# Mutating a minibinder against THEM4

The target is acyl-coenzyme A thioesterase THEM4 from Galloanserae, the group of landfowl and waterfowl. The sequence may cover just one domain.

Target sequence: MREHYERLLRRTADGSWRRVPSYRNGLDHFPAAAKRGTGTRLFLRSTDTEGAGFEYVTFVHGAGNRALCLCQPGPYLEGHSGFMHGGAIATIIDTTLGTCALEAAGSVMTAKLSIDFLAPVPLGSVVLVDGGVDRRDGRKIFLSCQVRGAAGDTLHAEATGEDGGAPGGRGHPHPRPRPLPTERPPPRVPVSG

The site spans a strand with exposed backbone, neighboring helices and several loops. The 63-residue binder has three helices and a short strand.

Starting binder: SYLALFFELTGMNAPKHLEINMKDVLKYILRVLQESGDDSPETRRMMRDLKEDIRFLEDLEAE

Computed backbone of the complex, before any changes:
Amino acid sequence: MREHYERLLRRTADGSWRRVPSYRNGLDHFPAAAKRGTGTRLFLRSTDTEGAGFEYVTFVHGAGNRALCLCQPGPYLEGHSGFMHGGAIATIIDTTLGTCALEAAGSVMTAKLSIDFLAPVPLGSVVLVDGGVDRRDGRKIFLSCQVRGAAGDTLHAEATGEDGGAPGGRGHPHPRPRPLPTERPPPRVPVSG
Amino acid sequence: SYLALFFELTGMNAPKHLEINMKDVLKYILRVLQESGDDSPETRRMMRDLKEDIRFLEDLEAE
């Protein structure tokens, strides 16, 4: 993780790429009633154990049309034995595409997401979600990404997405959780997904 | 995110291909809260936000 992170961080030196705040796990702001009845859970159990869940950082290109998310899935994101849960893969894809769309267009919401799972992601491996805006059509923003091994060239998944902007193209933000202080790099104020 | 909550609630795992319509995800989460019987201010706020977001997505599709 660190070696790949430092390589990506060096891309920010000339100002073409910048690191963006990581969001907290999105389940923390939901009421208990929404989370009742879940047993050994995918996202809820990882909050107390460093490295057991998501470790990720996102970089965007200056125009906001491309995003790179470096991700290392911890043991609590297990789906099939030894591999990352498909829902966790979908969540990091949506987070990366949503960050890209937010930076390019302002206030957006995911409308549709289509994912092909091509090769399983081993737990503890480092993957790179490489996404961007393909086109816009009125309020609609079409995005795509690939999930690849950070050290290799294994293609784990491909996705397309459609996000929607506010009516009239004003970019008015939807309600978002307040940023919270985090101990994760970067220590910037997170933008929730 | 709503997607993270959806996978937590459903226990859905890795298919070969996954198609997500976020409007349907939000409708599912709204139904879960409605059936919970919880009337806390936090739950009422979330249900209101879900209804607004569902409407946003319905309007987007109508274009």

All structures and outcomes here are computed, and none has been confirmed by experiment. Each step mutates the current lead, meaning the best binder design so far, and is compared with it.

## Step 1: F7K, K16R and L60K

Binder Phe7 rests on target Gly87 and Ala90, Lys16 pairs backbones with target Phe117, and Leu60 lies against target Arg139, Lys140 and Gly164. What do F7K, K16R and L60K do together?

Predicted binding is far weaker, and the starting design stays. The mutant cannot be placed reliably on the target. Lysine may be costly to bury at position 7, or repelled by positive target residues at position 60, but no single mutation can be blamed.

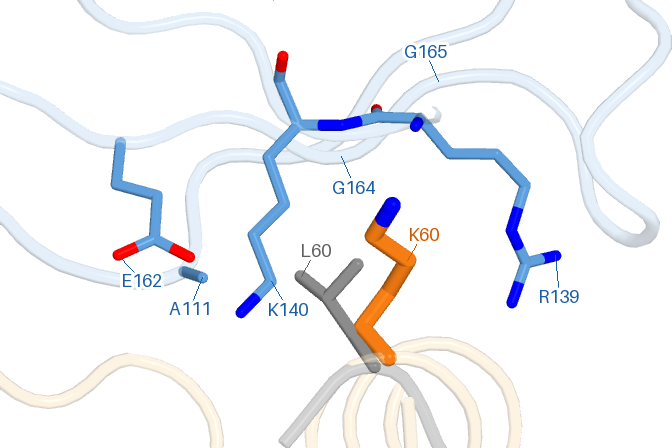
L60K, with the old side chain gray, the new one orange and target residues, including Arg139, Lys140 and Gly164, blue. Only one of the repeated predictions is pictured each time, with dashes for its possible hydrogen bonds; a bond that most other predictions lack is treated as absent in the text.

## Step 2: L5W and F7S

Binder Leu5 touches target Leu27, Phe30 and Ala34, while Phe7 covers target Gly87 and Ala90. How does L5W fare with F7S?

Predicted affinity is about the same, so neither is kept. The binder shifts: its Trp5 only grazes target Arg41 and Pro181, and Ser7 meets target Phe43. New contacts from binder residues 12 to 14 may offset those lost by the first helix.

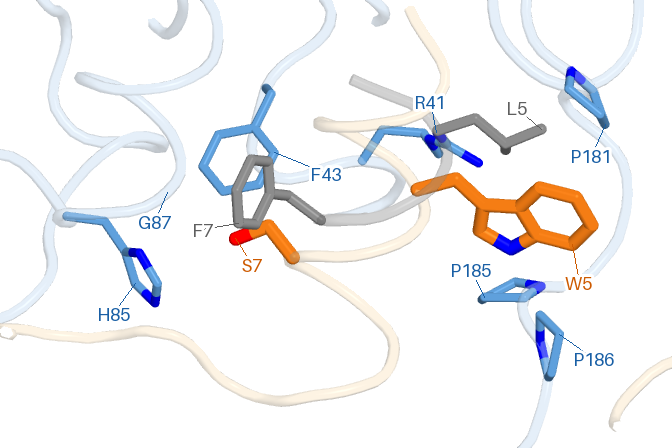
L5W and F7S with target residues including Arg41, Phe43, Gly87 and Pro181.

## Step 3: E42A

Does E42A matter, given that Glu42 in the binder's third helix just brushes target Pro31?

Predicted binding holds level, and the current lead stays. Alanine makes the same faint contact, suggesting that the glutamate contributes little.

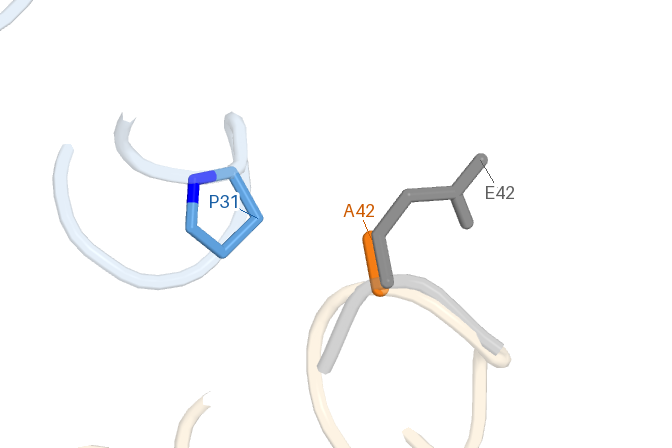
E42A beside target Pro31.

## Step 4: E8K, L18V and E63Q

Binder Glu8 touches target Leu27, Arg41 and Leu44 and hydrogen-bonds to the backbone of Leu42 and Phe43. Binder Leu18 pairs with target Ile115 and touches Phe117, while binder Glu63 forms a salt bridge with target Arg139. What follows from E8K, L18V and E63Q?

Predicted affinity hardly moves, and all three are dropped. Binder Lys8 finds no steady partner, Val18 preserves the strand contacts, and Gln63 touches target Arg139 without a salt bridge. Contacts gained by binder Phe7 and Asn13 around target Gly86 may compensate.

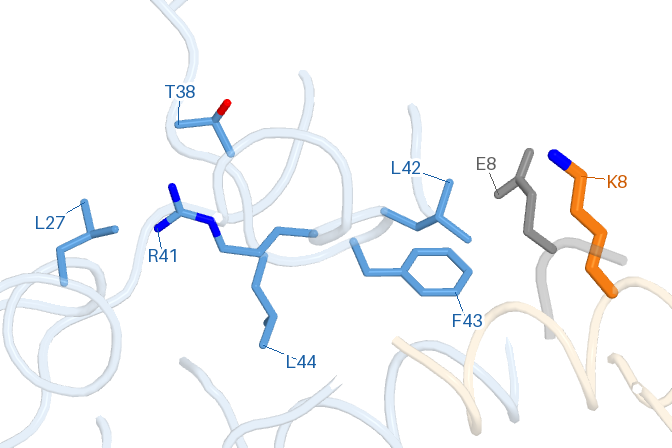
E8K with target residues including Arg41, Leu42, Phe43 and Leu44.

## Step 5: N13D and E63S

The binder's loop residue Asn13 leans on target His85 and hydrogen-bonds to the Gly86 backbone. What happens when N13D accompanies E63S, which replaces the salt-bridge partner of target Arg139?

This is a better predicted binder and becomes the current lead. Binder Asp13 keeps the same contacts, while Ser63 only skims target Arg139 and Lys140. Binder Ala14 gains contact with target Gly86 and Phe117 as Pro15 eases away from the latter. The loop may sit better, though the two mutations cannot be judged separately.

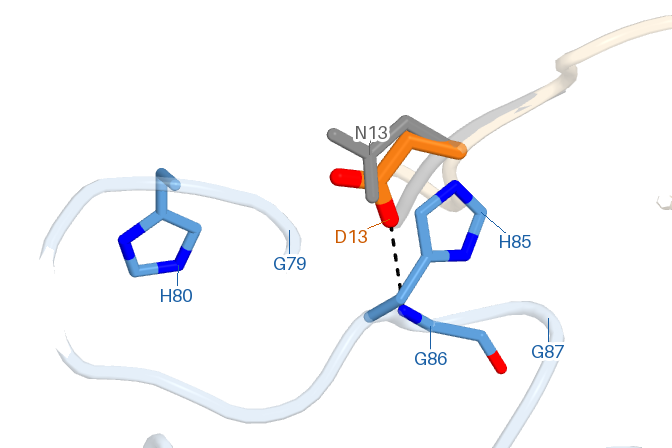
N13D with target residues including His85, Gly86 and Gly87.

## Step 6: F56W

Phe56, in the binder's third helix, lies against target Met109, Gly164, Gly165 and His172. What does the larger ring of F56W bring?

Predicted binding is essentially unchanged, so phenylalanine stays. Tryptophan touches target Val108, Met109, Ala166, Pro167 and Pro173 and hydrogen-bonds to the Gly165 backbone. It seems to trade one patch for another of similar value.

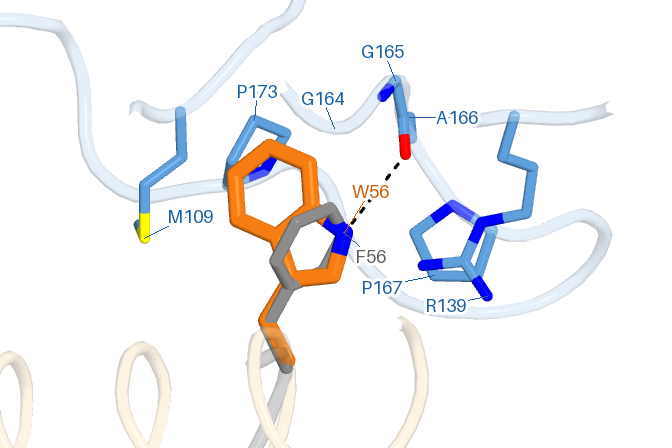
F56W with target residues including Met109, Gly165, Pro167 and Pro173.

## Step 7: D53L and S63Q

Binder Asp53 sits against target Met109, and Ser63 lightly touches target Arg139 and Lys140. How do D53L and S63Q compare?

They give similar predicted affinity and are not adopted. Leucine still meets target Met109, and glutamine reaches Arg139. Although leucine suits methionine chemically, this contact may be too peripheral to matter.

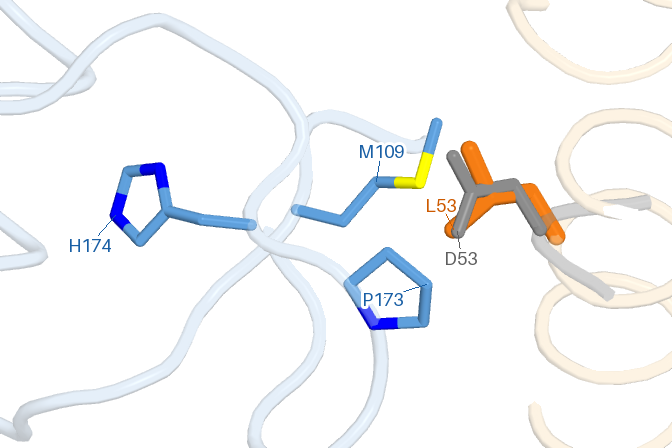
D53L with target Met109, Pro173 and His174.

## Step 8: S1D and D53G

Binder Ser1 grazes target Gly26, Leu27, Phe30 and Thr91, while Asp53 contacts target Met109. What comes of S1D with D53G?

The result is neither a better nor a poorer predicted binder, and the current lead stands. Binder Asp1 lies near the like charge of target Asp94, and Gly53 almost loses target Met109. Both look unfavorable, so these positions probably carry little weight.

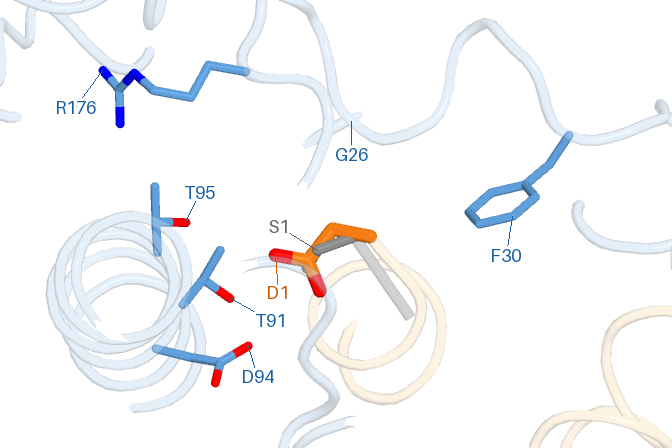
S1D with target residues including Phe30, Thr91 and Asp94.

## Step 9: A14P, V32H and F56W

Binder Ala14 touches target Gly86 and Phe117, Val32 in the second helix brushes target Ala33 and Ala34, and Phe56 meets target Met109, Gly164, Gly165 and His172. What do A14P, V32H and F56W do?

Predicted affinity is higher, and all three enter the current lead. Proline keeps alanine's contacts and may stiffen the loop. Histidine rests on target Ala34 and hydrogen-bonds to the backbone of Ala34 and Arg36. Tryptophan spreads over target Met109, Gly164 through Pro167, and Arg170. Since F56W alone makes no difference, the gain probably involves one or both of the others.

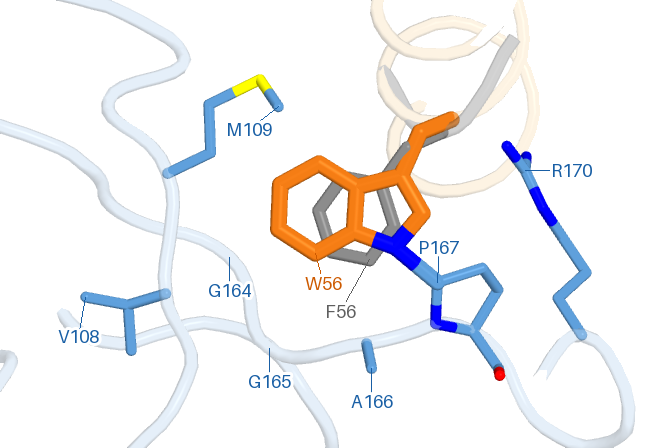
F56W with target residues including Met109, Gly164, Pro167 and Arg170.

## Step 10: P15G

Binder Pro15, which now follows another proline, scarcely reaches target Phe117. What is the effect of P15G?

The mutation makes predicted binding stronger and is carried forward. Glycine touches target Phe117 just as lightly, so contacts do not explain the gain. Its backbone freedom may ease the turn from binder Pro14 into the strand.

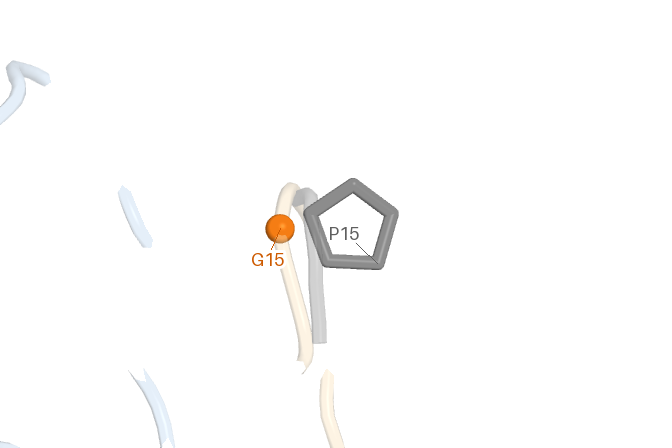
P15G, with no target residue close enough to be drawn.

## Step 11: M46P

Met46, in the binder's third helix, contacts target Phe30, Pro31 and Ala34. How does the design respond to M46P?

Predicted affinity stays much the same, and methionine remains. Proline retains only target Pro31, while binder Asp53 gains a hydrogen bond to target His174 that may balance the loss.

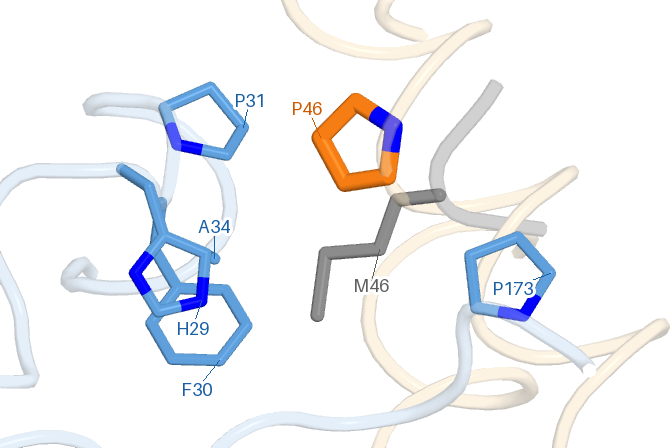
M46P with target residues including Phe30, Pro31 and Ala34.

## Step 12: K16E and D49I

Binder Lys16 shares a backbone hydrogen bond with target Phe117, and binder Asp49 has no lasting target contact. Do K16E and D49I change anything?

Predicted binding is comparable, so neither is retained. The backbone bond survives the charge reversal, plausibly because it needs no particular side chain, and binder Ile49 finds no steady partner either.

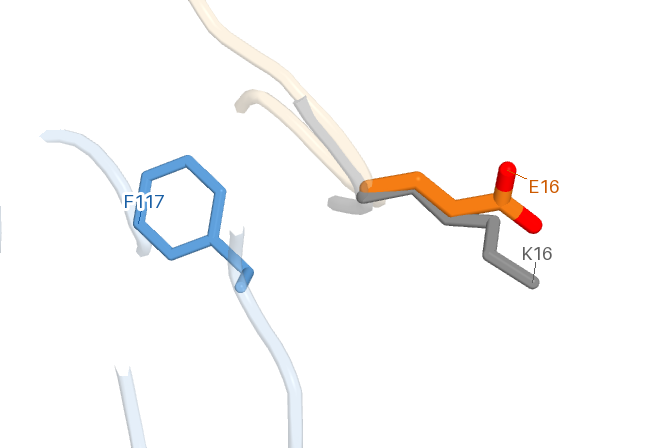
K16E beside target Phe117.

## Step 13: I20V

Ile20, in the binder's strand, both pairs backbones with target Leu113 and nestles against it. What if I20V trims the side chain?

No real difference appears in predicted affinity, and isoleucine stays. Valine keeps both interactions, probably because it too is branched, hydrophobic and suited to strands.

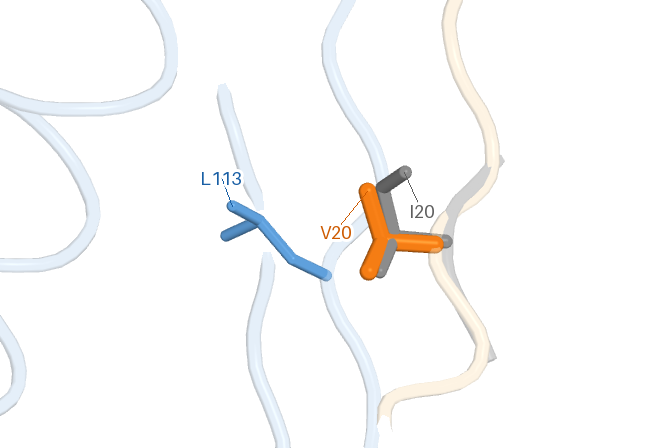
I20V beside target Leu113.

## Step 14: D38G and W56L

Binder Asp38 touches target Ala33, and Trp56 covers target Met109 and Gly164 through Pro167. Where do D38G and W56L leave the design?

It is about as good a predicted binder, and the current lead holds. Glycine loses steady contact, and leucine keeps only target Pro167. These contacts may be dispensable, or a new bond from the backbone of binder Asp59 to target Arg139 may compensate.

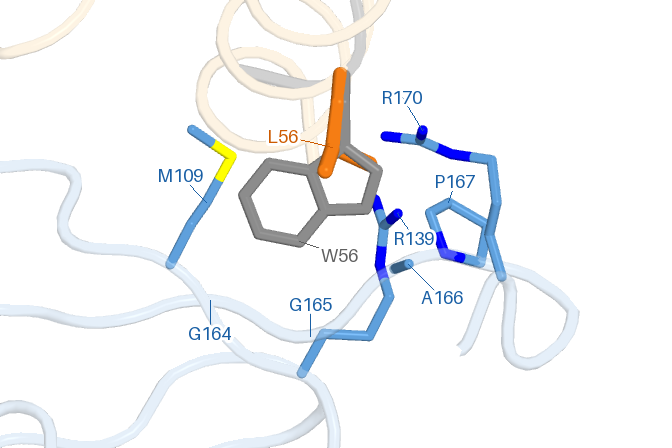
W56L with target residues including Met109, Arg139 and Pro167.

## Step 15: L3Y

Leu3, in the binder's first helix, fits against target Ala90 and Asp94. What does L3Y do?

Predicted affinity is lower, so leucine is kept. Tyrosine still touches target Asp94 but leaves Ala90 for Thr110 and Leu113. The longer, rigid side chain with its polar tip probably fits this spot less well.

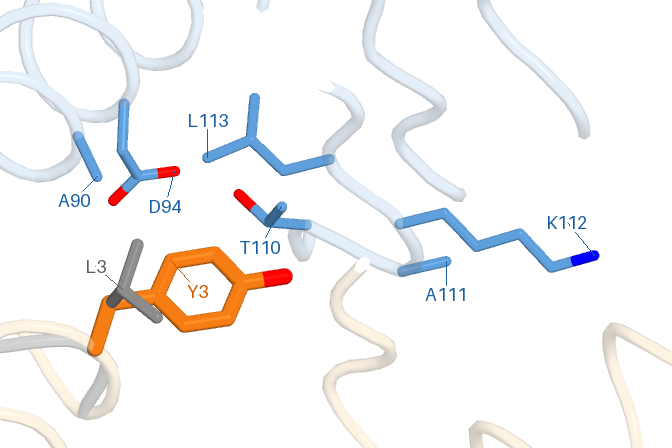
L3Y with target residues including Ala90, Asp94, Thr110 and Leu113.

## The resulting design

The best design comes from step 10 and carries N13D, A14P, P15G, V32H, F56W and E63S. Its predicted binding is far stronger than that of the start, and its interface is modelled with confidence.

Final binder: SYLALFFELTGMDPGKHLEINMKDVLKYILRHLQESGDDSPETRRMMRDLKEDIRWLEDLEAS

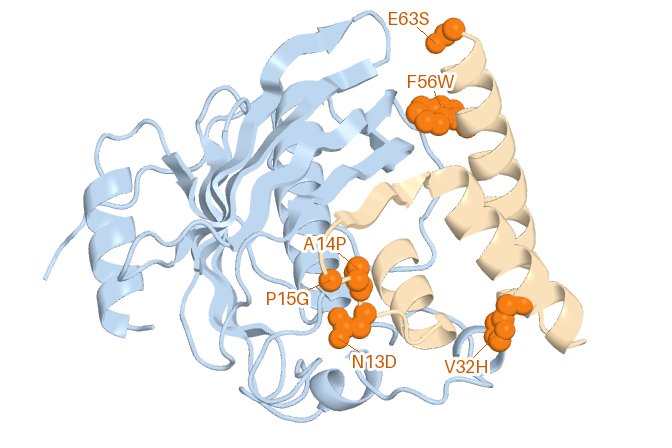
The whole final complex, with the target pale blue, the binder pale orange and side chains that differ from the start as orange spheres.

## What does this target want from a binder?

The predictions favor backbone pairing from binder positions 16, 18, 20 and 22 to target Phe117, Ile115, Leu113 and Ala111. Hydrophobic side chains at 18, 20 and 22 add packing, with valine tolerated at the first two. The binder's first helix supplies nonpolar contacts through Leu3, Leu5 and Phe7, and position 3 prefers leucine to tyrosine.

Every predicted gain includes a mutation in the binder loop facing target His85, Gly86 and Phe117. Binder Asp13, Pro14 and Gly15 are favored there, although only glycine is tested alone. Binder His32, which bonds to target backbone, also belongs to a favored combination.

The third helix offers Trp56, Leu57 and Leu60 to the surface around target Met109 and Gly164, but appears permissive at positions 42, 46, 49, 53 and 56. The predictions argue against tyrosine at position 3 and against combining F7K, K16R and L60K, where the new positive charges at packed positions are the likeliest problem.